# Reading a minibinder interface on the DsbD N-terminal domain

The starting design is an 87-residue helical minibinder that rests its second and third helices against the target, a bacterial thiol:disulfide interchange protein containing a DsbD N-terminal domain. All structures and binding effects here are computed, and experiments would be needed to confirm them.

Target sequence: MTFVKTKLFALSAISFALLTGFGAPKHSSVEPKTKVVGDQLEIELLVKPNPGMKLTPEGPWSVTFTQAPGLKLDMKDGKFVDKSFDEKIPGFKISAPIDGKATAGKIDYDLRAFVCTEDKKQCFPQQHKGSFDWKKS

Starting binder: SAEEDRRTLRRIIREIRILLREVEELERMGESEEASRIRRDIRRRIMRLLWELETIKSENEAIGNEEIASIAKELQDILNEFLARVA

Helix 2 covers the target's Phe114 and Pro125, while helix 3 runs beside its Lys121 to Cys123. Each design below changes two binder residues in the parent sequence, the best one so far.

## Around the target's Cys123

Problem 1. Leu50 packs against target Phe114, Cys123 and Pro125; Asn80 touches Gln122 and hydrogen-bonds to the Cys123 backbone. Would Leu50→Met with Asn80→Trp be predicted to bind less well than the parent?

Solution. Yes, far less well in the prediction, with no reliable pose. Tryptophan may be too bulky for Asn80's polar site, though neither change is tested alone.

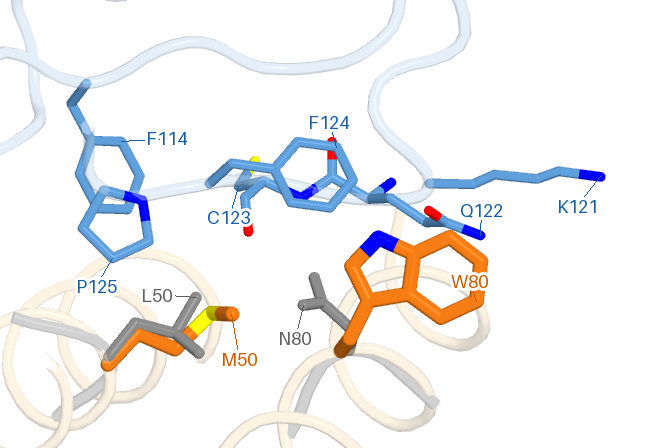
Leu50→Met and Asn80→Trp are overlaid on the parent pose near target Phe114, Cys123 and Pro125, with old side chains gray, new ones orange and target residues blue. Only one of the repeated predictions is pictured each time, with dashes for its possible hydrogen bonds; only those that persist from model to model count as bonds in the text.

Problem 2. Arg43 hydrogen-bonds to the target's Lys120 backbone; Ile71 makes no lasting contact. Suppose Arg43→His and Ile71→Lys are swapped in. Is that a predicted upgrade?

Solution. No, a predicted downgrade. His43 only grazes target Lys120 and Cys123, the pose shifts, and binder Trp51 loses some packing. Histidine is probably too short to replace arginine.

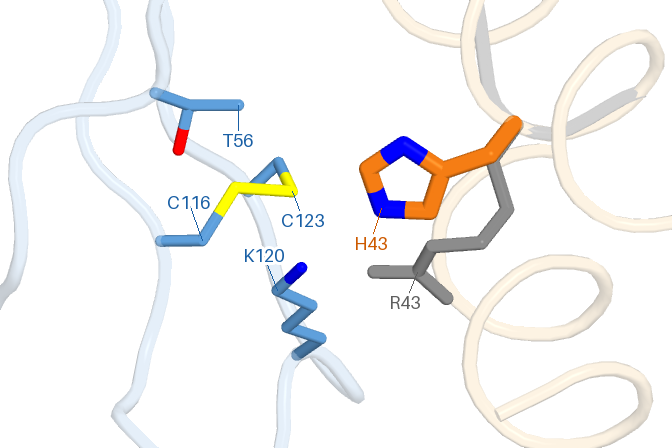
Arg43→His is shown near target Lys120 and Cys123.

Problem 3. Ala84 packs on target Lys121 and shares a backbone hydrogen bond with it; Glu66 has no regular target partner. Assume Glu66→Val and Ala84→His are introduced. Is binding predicted to drop?

Solution. Yes, it is predicted to drop. His84 keeps both interactions and Val66 gains none, so the contacts leave the loss unexplained.

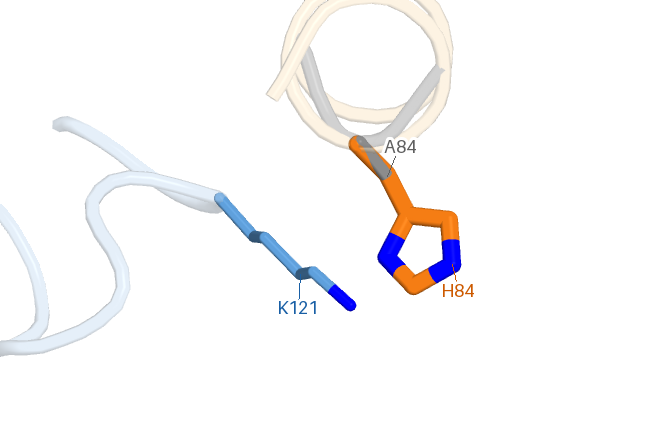
Ala84→His is shown beside target Lys121.

Problem 4. Ile16, in helix 1, has no stable target contact, while Arg43 bonds to the target's Lys120 backbone. Does Ile16→Ser with Arg43→Lys sacrifice predicted strength?

Solution. Yes, modelled strength falls sharply and no dependable pose emerges. Lysine may not reproduce arginine's hydrogen bonding, or serine may weaken the binder's own fold.

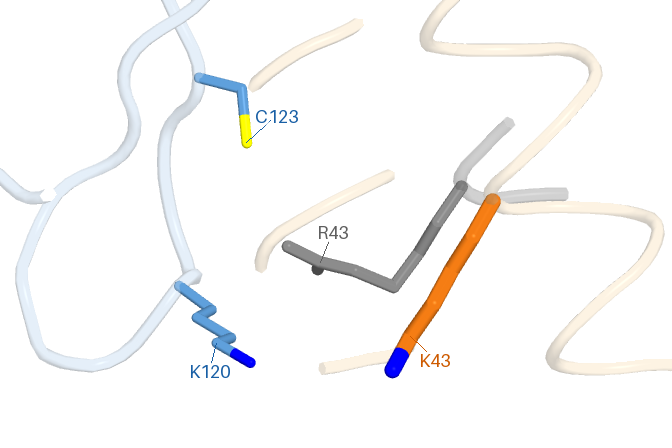
Arg43→Lys is shown near target Lys120 and Cys123.

## The target's Phe114 face and its edges

Problem 5. Trp51 hydrogen-bonds to the backbones of target Pro60 and Ala113 and spreads over Pro60, Arg112, Phe114 and Pro125 to Gln127. Terminal Ala87 touches target Lys121. Would Trp51→Leu with Ala87→Trp be expected to bind less well?

Solution. No, it is expected to bind about as well, and the parent stays. Leu51 keeps much of the packing but neither hydrogen bond. Trp87 reaches target Cys116, Lys120 and Cys123 and bonds to the Lys120 backbone, while binder Arg43 loses that bond and Leu50 loses some packing. Gains and losses may cancel.

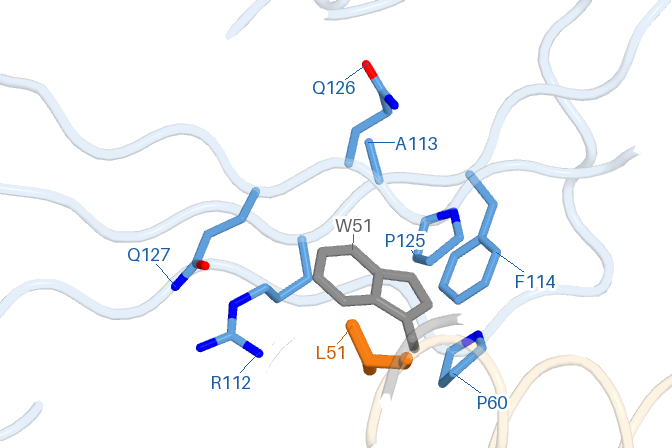
Trp51→Leu is shown among target Pro60, Arg112, Phe114 and Pro125.

Problem 6. Leu83 rests on target Cys123; Glu67 makes no lasting contact. Suppose they become Glu67→Asp and Leu83→Asp. Is that an upgrade in the model?

Solution. No, it is a large predicted downgrade, without a trustworthy pose. Burying a charge against the nonpolar cysteine is a likely cost.

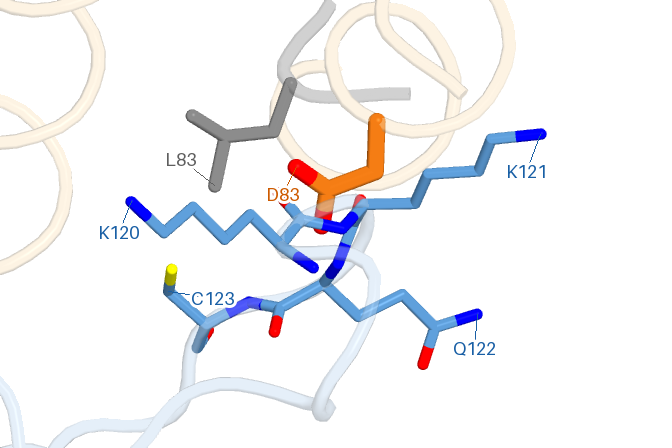
Leu83→Asp is overlaid on the parent pose beside target Lys120 to Cys123.

Problem 7. Trp51 covers the patch around target Phe114, and Glu54 leans on target Pro125. Assume Trp51→Ala and Glu54→Arg are introduced. Is binding predicted to drop?

Solution. Yes, it is predicted to drop steeply, with no convincing pose. Arg54 might be unwelcome on a face bearing target Arg112, but this pair cannot separate that from the loss of tryptophan.

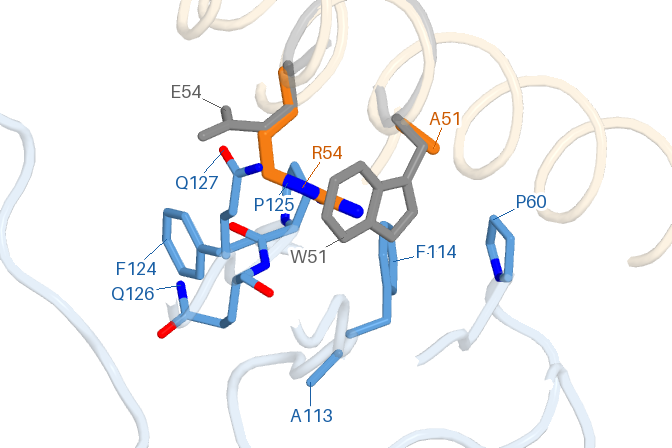
Trp51→Ala and Glu54→Arg are overlaid on the parent pose near target Pro60, Phe114 and Pro125.

Problem 8. Met47 packs against target Phe114, and Gln76 just brushes target Pro125. Does Met47→Asp with Gln76→Met sacrifice computed strength?

Solution. Yes, computed strength falls greatly and the pose becomes uncertain. A short, charged aspartate is probably a poor partner for the aromatic ring.

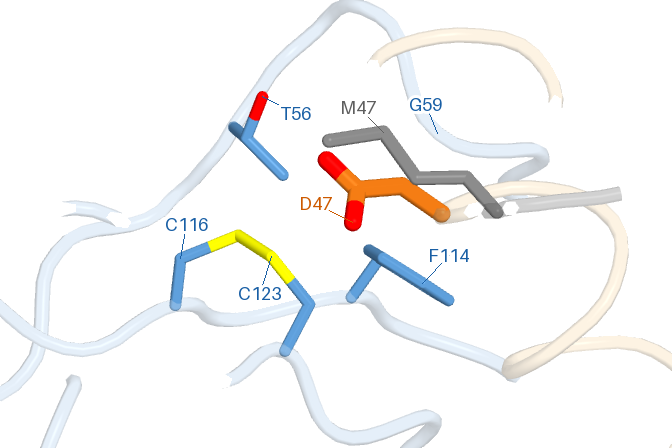
Met47→Asp is overlaid on the parent pose near target Phe114 and Cys123.

## Along binder helix 2

Problem 9. Leu50 touches target Phe114, Cys123 and Pro125; Glu74 has no regular target partner. Would Leu50→Met with Glu74→Arg be predicted to bind less well?

Solution. No, it is predicted to bind better, and it becomes the parent sequence. Met50 packs only on target Phe114 and Arg74 makes no lasting contact, so the contacts do not explain the gain. Methionine's acceptance here points to Asn80→Trp as the likelier trouble in design 1.

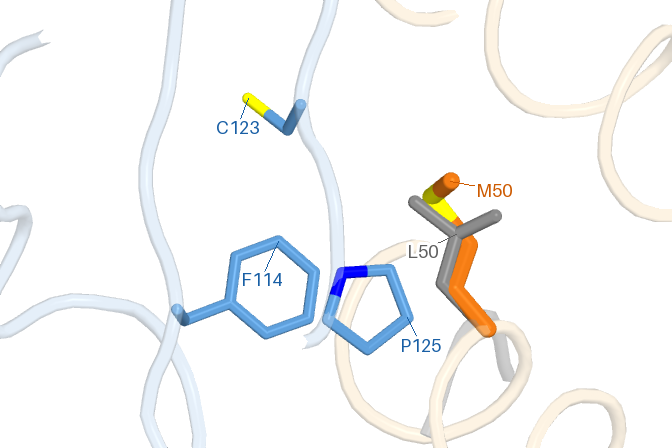
Leu50→Met is shown with target Phe114, Cys123 and Pro125.

Problem 10. Arg43 now forms a salt bridge with target Glu58 as well as holding Lys120; Thr55 hydrogen-bonds to target Arg112. Suppose Arg43→Glu and Thr55→Glu are swapped in. Is that a predicted upgrade?

Solution. No, a predicted downgrade. Glu55 gains a salt bridge to target Arg112, but Glu43 loses its partners, and binder Met47, Ala84 and Ala87 each lose a contact. Repulsion from target Glu58 plausibly outweighs the new bridge.

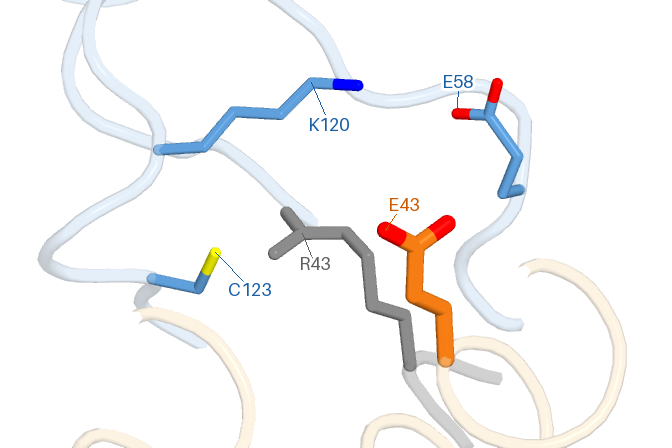
Arg43→Glu is shown near target Glu58 and Lys120.

Problem 11. Trp51 still bonds to the target's Pro60 backbone and packs broadly around Phe114; Glu61 has no stable target contact. Assume Trp51→Ala and Glu61→Leu are introduced. Is binding predicted to drop?

Solution. No, it is predicted to rise, and both changes enter the parent. Ala51 touches only target Pro60, and binder Ser58 regains a hydrogen bond to target Gln127. A small residue may let the helix settle, though Leu61 could contribute indirectly. Tryptophan looks dispensable, casting suspicion on Glu54→Arg in design 7.

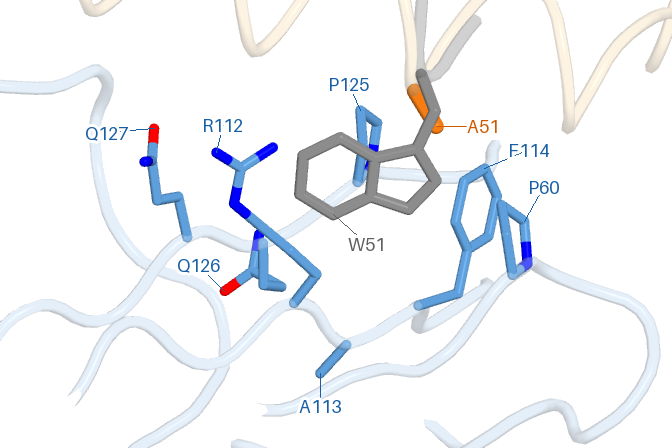
Trp51→Ala is shown near target Pro60, Phe114 and Gln127.

Problem 12. Met47 packs on target Glu58, Gly59, Phe114 and Cys123; Ala84 holds target Lys121. Does Met47→Phe with Ala84→Val sacrifice predicted strength?

Solution. Yes, predicted strength declines. Phe47 adds target Thr56, but the pose shifts and binder Arg43 and Val84 lack the backbone hydrogen bonds to target Lys120 and Lys121. The extra bulk may push the binder off that loop.

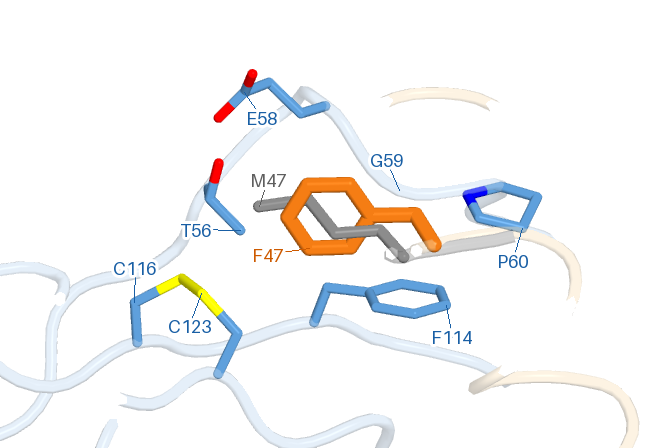
Met47→Phe is shown among target Thr56, Glu58, Gly59, Phe114 and Cys123.

## The target's Lys120–Lys121 loop and nearby strands

Problem 13. Thr55 hydrogen-bonds to target Arg112, and Leu83 touches target Cys123. Would Thr55→Asp with Leu83→Val be expected to bind less well?

Solution. No, it is expected to bind better, and it becomes the parent. Asp55 forms a salt bridge with target Arg112, and Val83 packs along Lys121, Gln122 and Cys123. The pose shifts: binder Arg43 and Arg44 pack on target Glu58, Ala51 replaces Met50 on Phe114, and Ser58 loses its hydrogen bond. Charge pairing and a closer fit may both help.

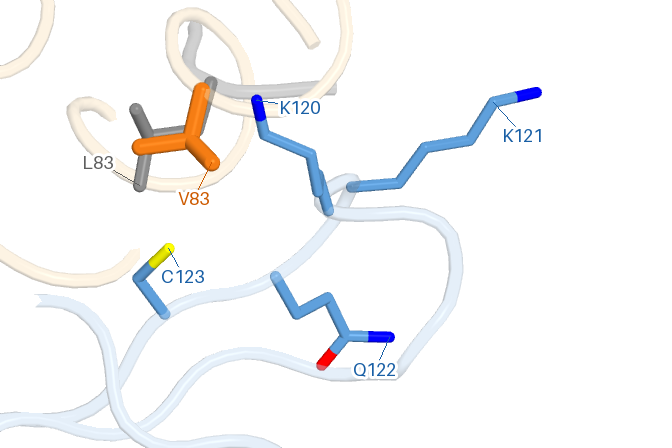
Leu83→Val is shown beside target Lys121, Gln122 and Cys123.

Problem 14. Met50 now rests on target Pro125, and Ala87 on target Lys120 and Lys121. Suppose Met50→Arg and Ala87→Ser are swapped in. Is that an upgrade in the model?

Solution. No, it is a severe predicted downgrade, with no reliable pose. Both changes put polar groups at packing sites, and arginine's charge seems the greater burden.

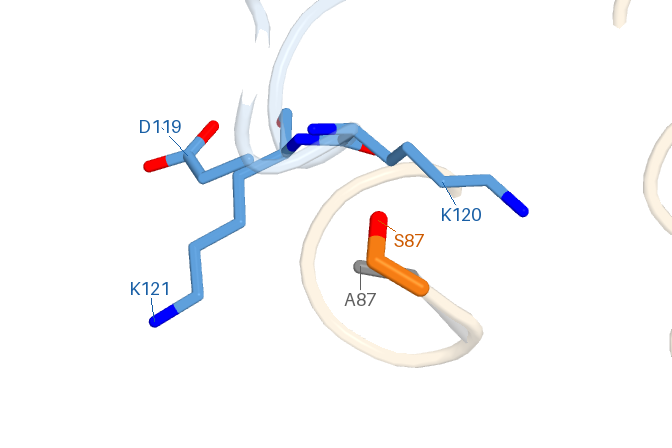
Ala87→Ser is overlaid on the parent pose near target Asp119, Lys120 and Lys121.

Problem 15. Arg43 links target Glu58 and Lys120, while Ala84 sits against target Lys121. Assume Arg43→Trp and Ala84→Trp are introduced. Is binding predicted to drop?

Solution. Yes, it is predicted to drop heavily, leaving no credible pose. Tryptophan cannot form the salt bridge, and two large rings probably crowd the loop.

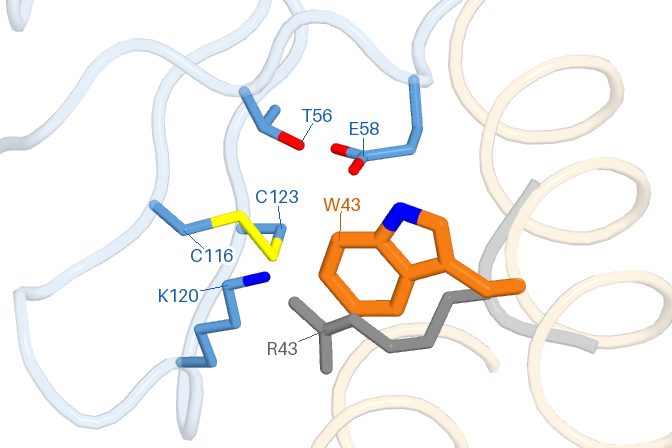
Arg43→Trp is shown near target Glu58, Lys120 and Cys123.

Problem 16. Arg48 skims target Pro60; Asn80 touches target Gln122 and bonds to the Cys123 backbone. Does Arg48→Ala with Asn80→Gln sacrifice computed strength?

Solution. No, computed strength is roughly preserved, and the parent stays. Ala48 packs on target Pro60 and Gln80 keeps the hydrogen bond, though the Gln122 packing and binder Ala84's backbone bond disappear. Either amide seems to serve.

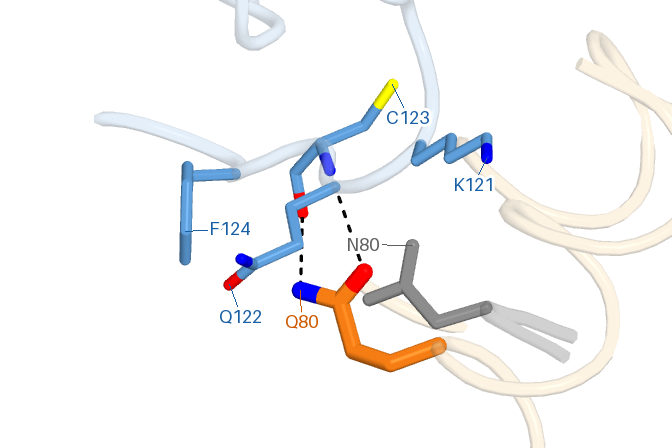
Asn80→Gln is shown near target Gln122 and Cys123.

## The whole interface

Design 13 is the best overall, with a confidently modelled interface and far better predicted binding than the start. It carries Leu50→Met, Trp51→Ala, Thr55→Asp, Glu61→Leu, Glu74→Arg and Leu83→Val.

Final binder: SAEEDRRTLRRIIREIRILLREVEELERMGESEEASRIRRDIRRRIMRLMAELEDIKSENLAIGNEEIASIAKRLQDILNEFVARVA

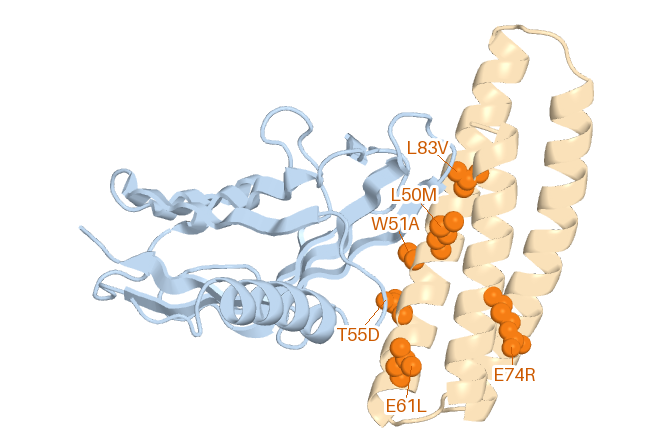
The final complex shows the target in pale blue, the binder in pale orange and the changed side chains as orange spheres.

Because changes come in pairs, single-position lessons remain inferences. The predictions favor complementary charges at both ends of the binder's helix 2 patch: Arg43 for target Glu58 and the Lys120 backbone, and Asp55 for target Arg112. Between them, they favor flexible nonpolar Met47 and Met50 and a small Ala51 over the target's Phe114 and Pro125 surface, with Glu54 retained. On helix 3, they favor an amide at 80 for the target's Cys123 backbone, a compact hydrophobic residue at 83 and alanine at 84 against target Lys121.

The predictions argue against replacing binder Arg43, placing charges at 47, 50 or 83, reversing the charge at 54, enlarging 84 or putting a large ring at 80.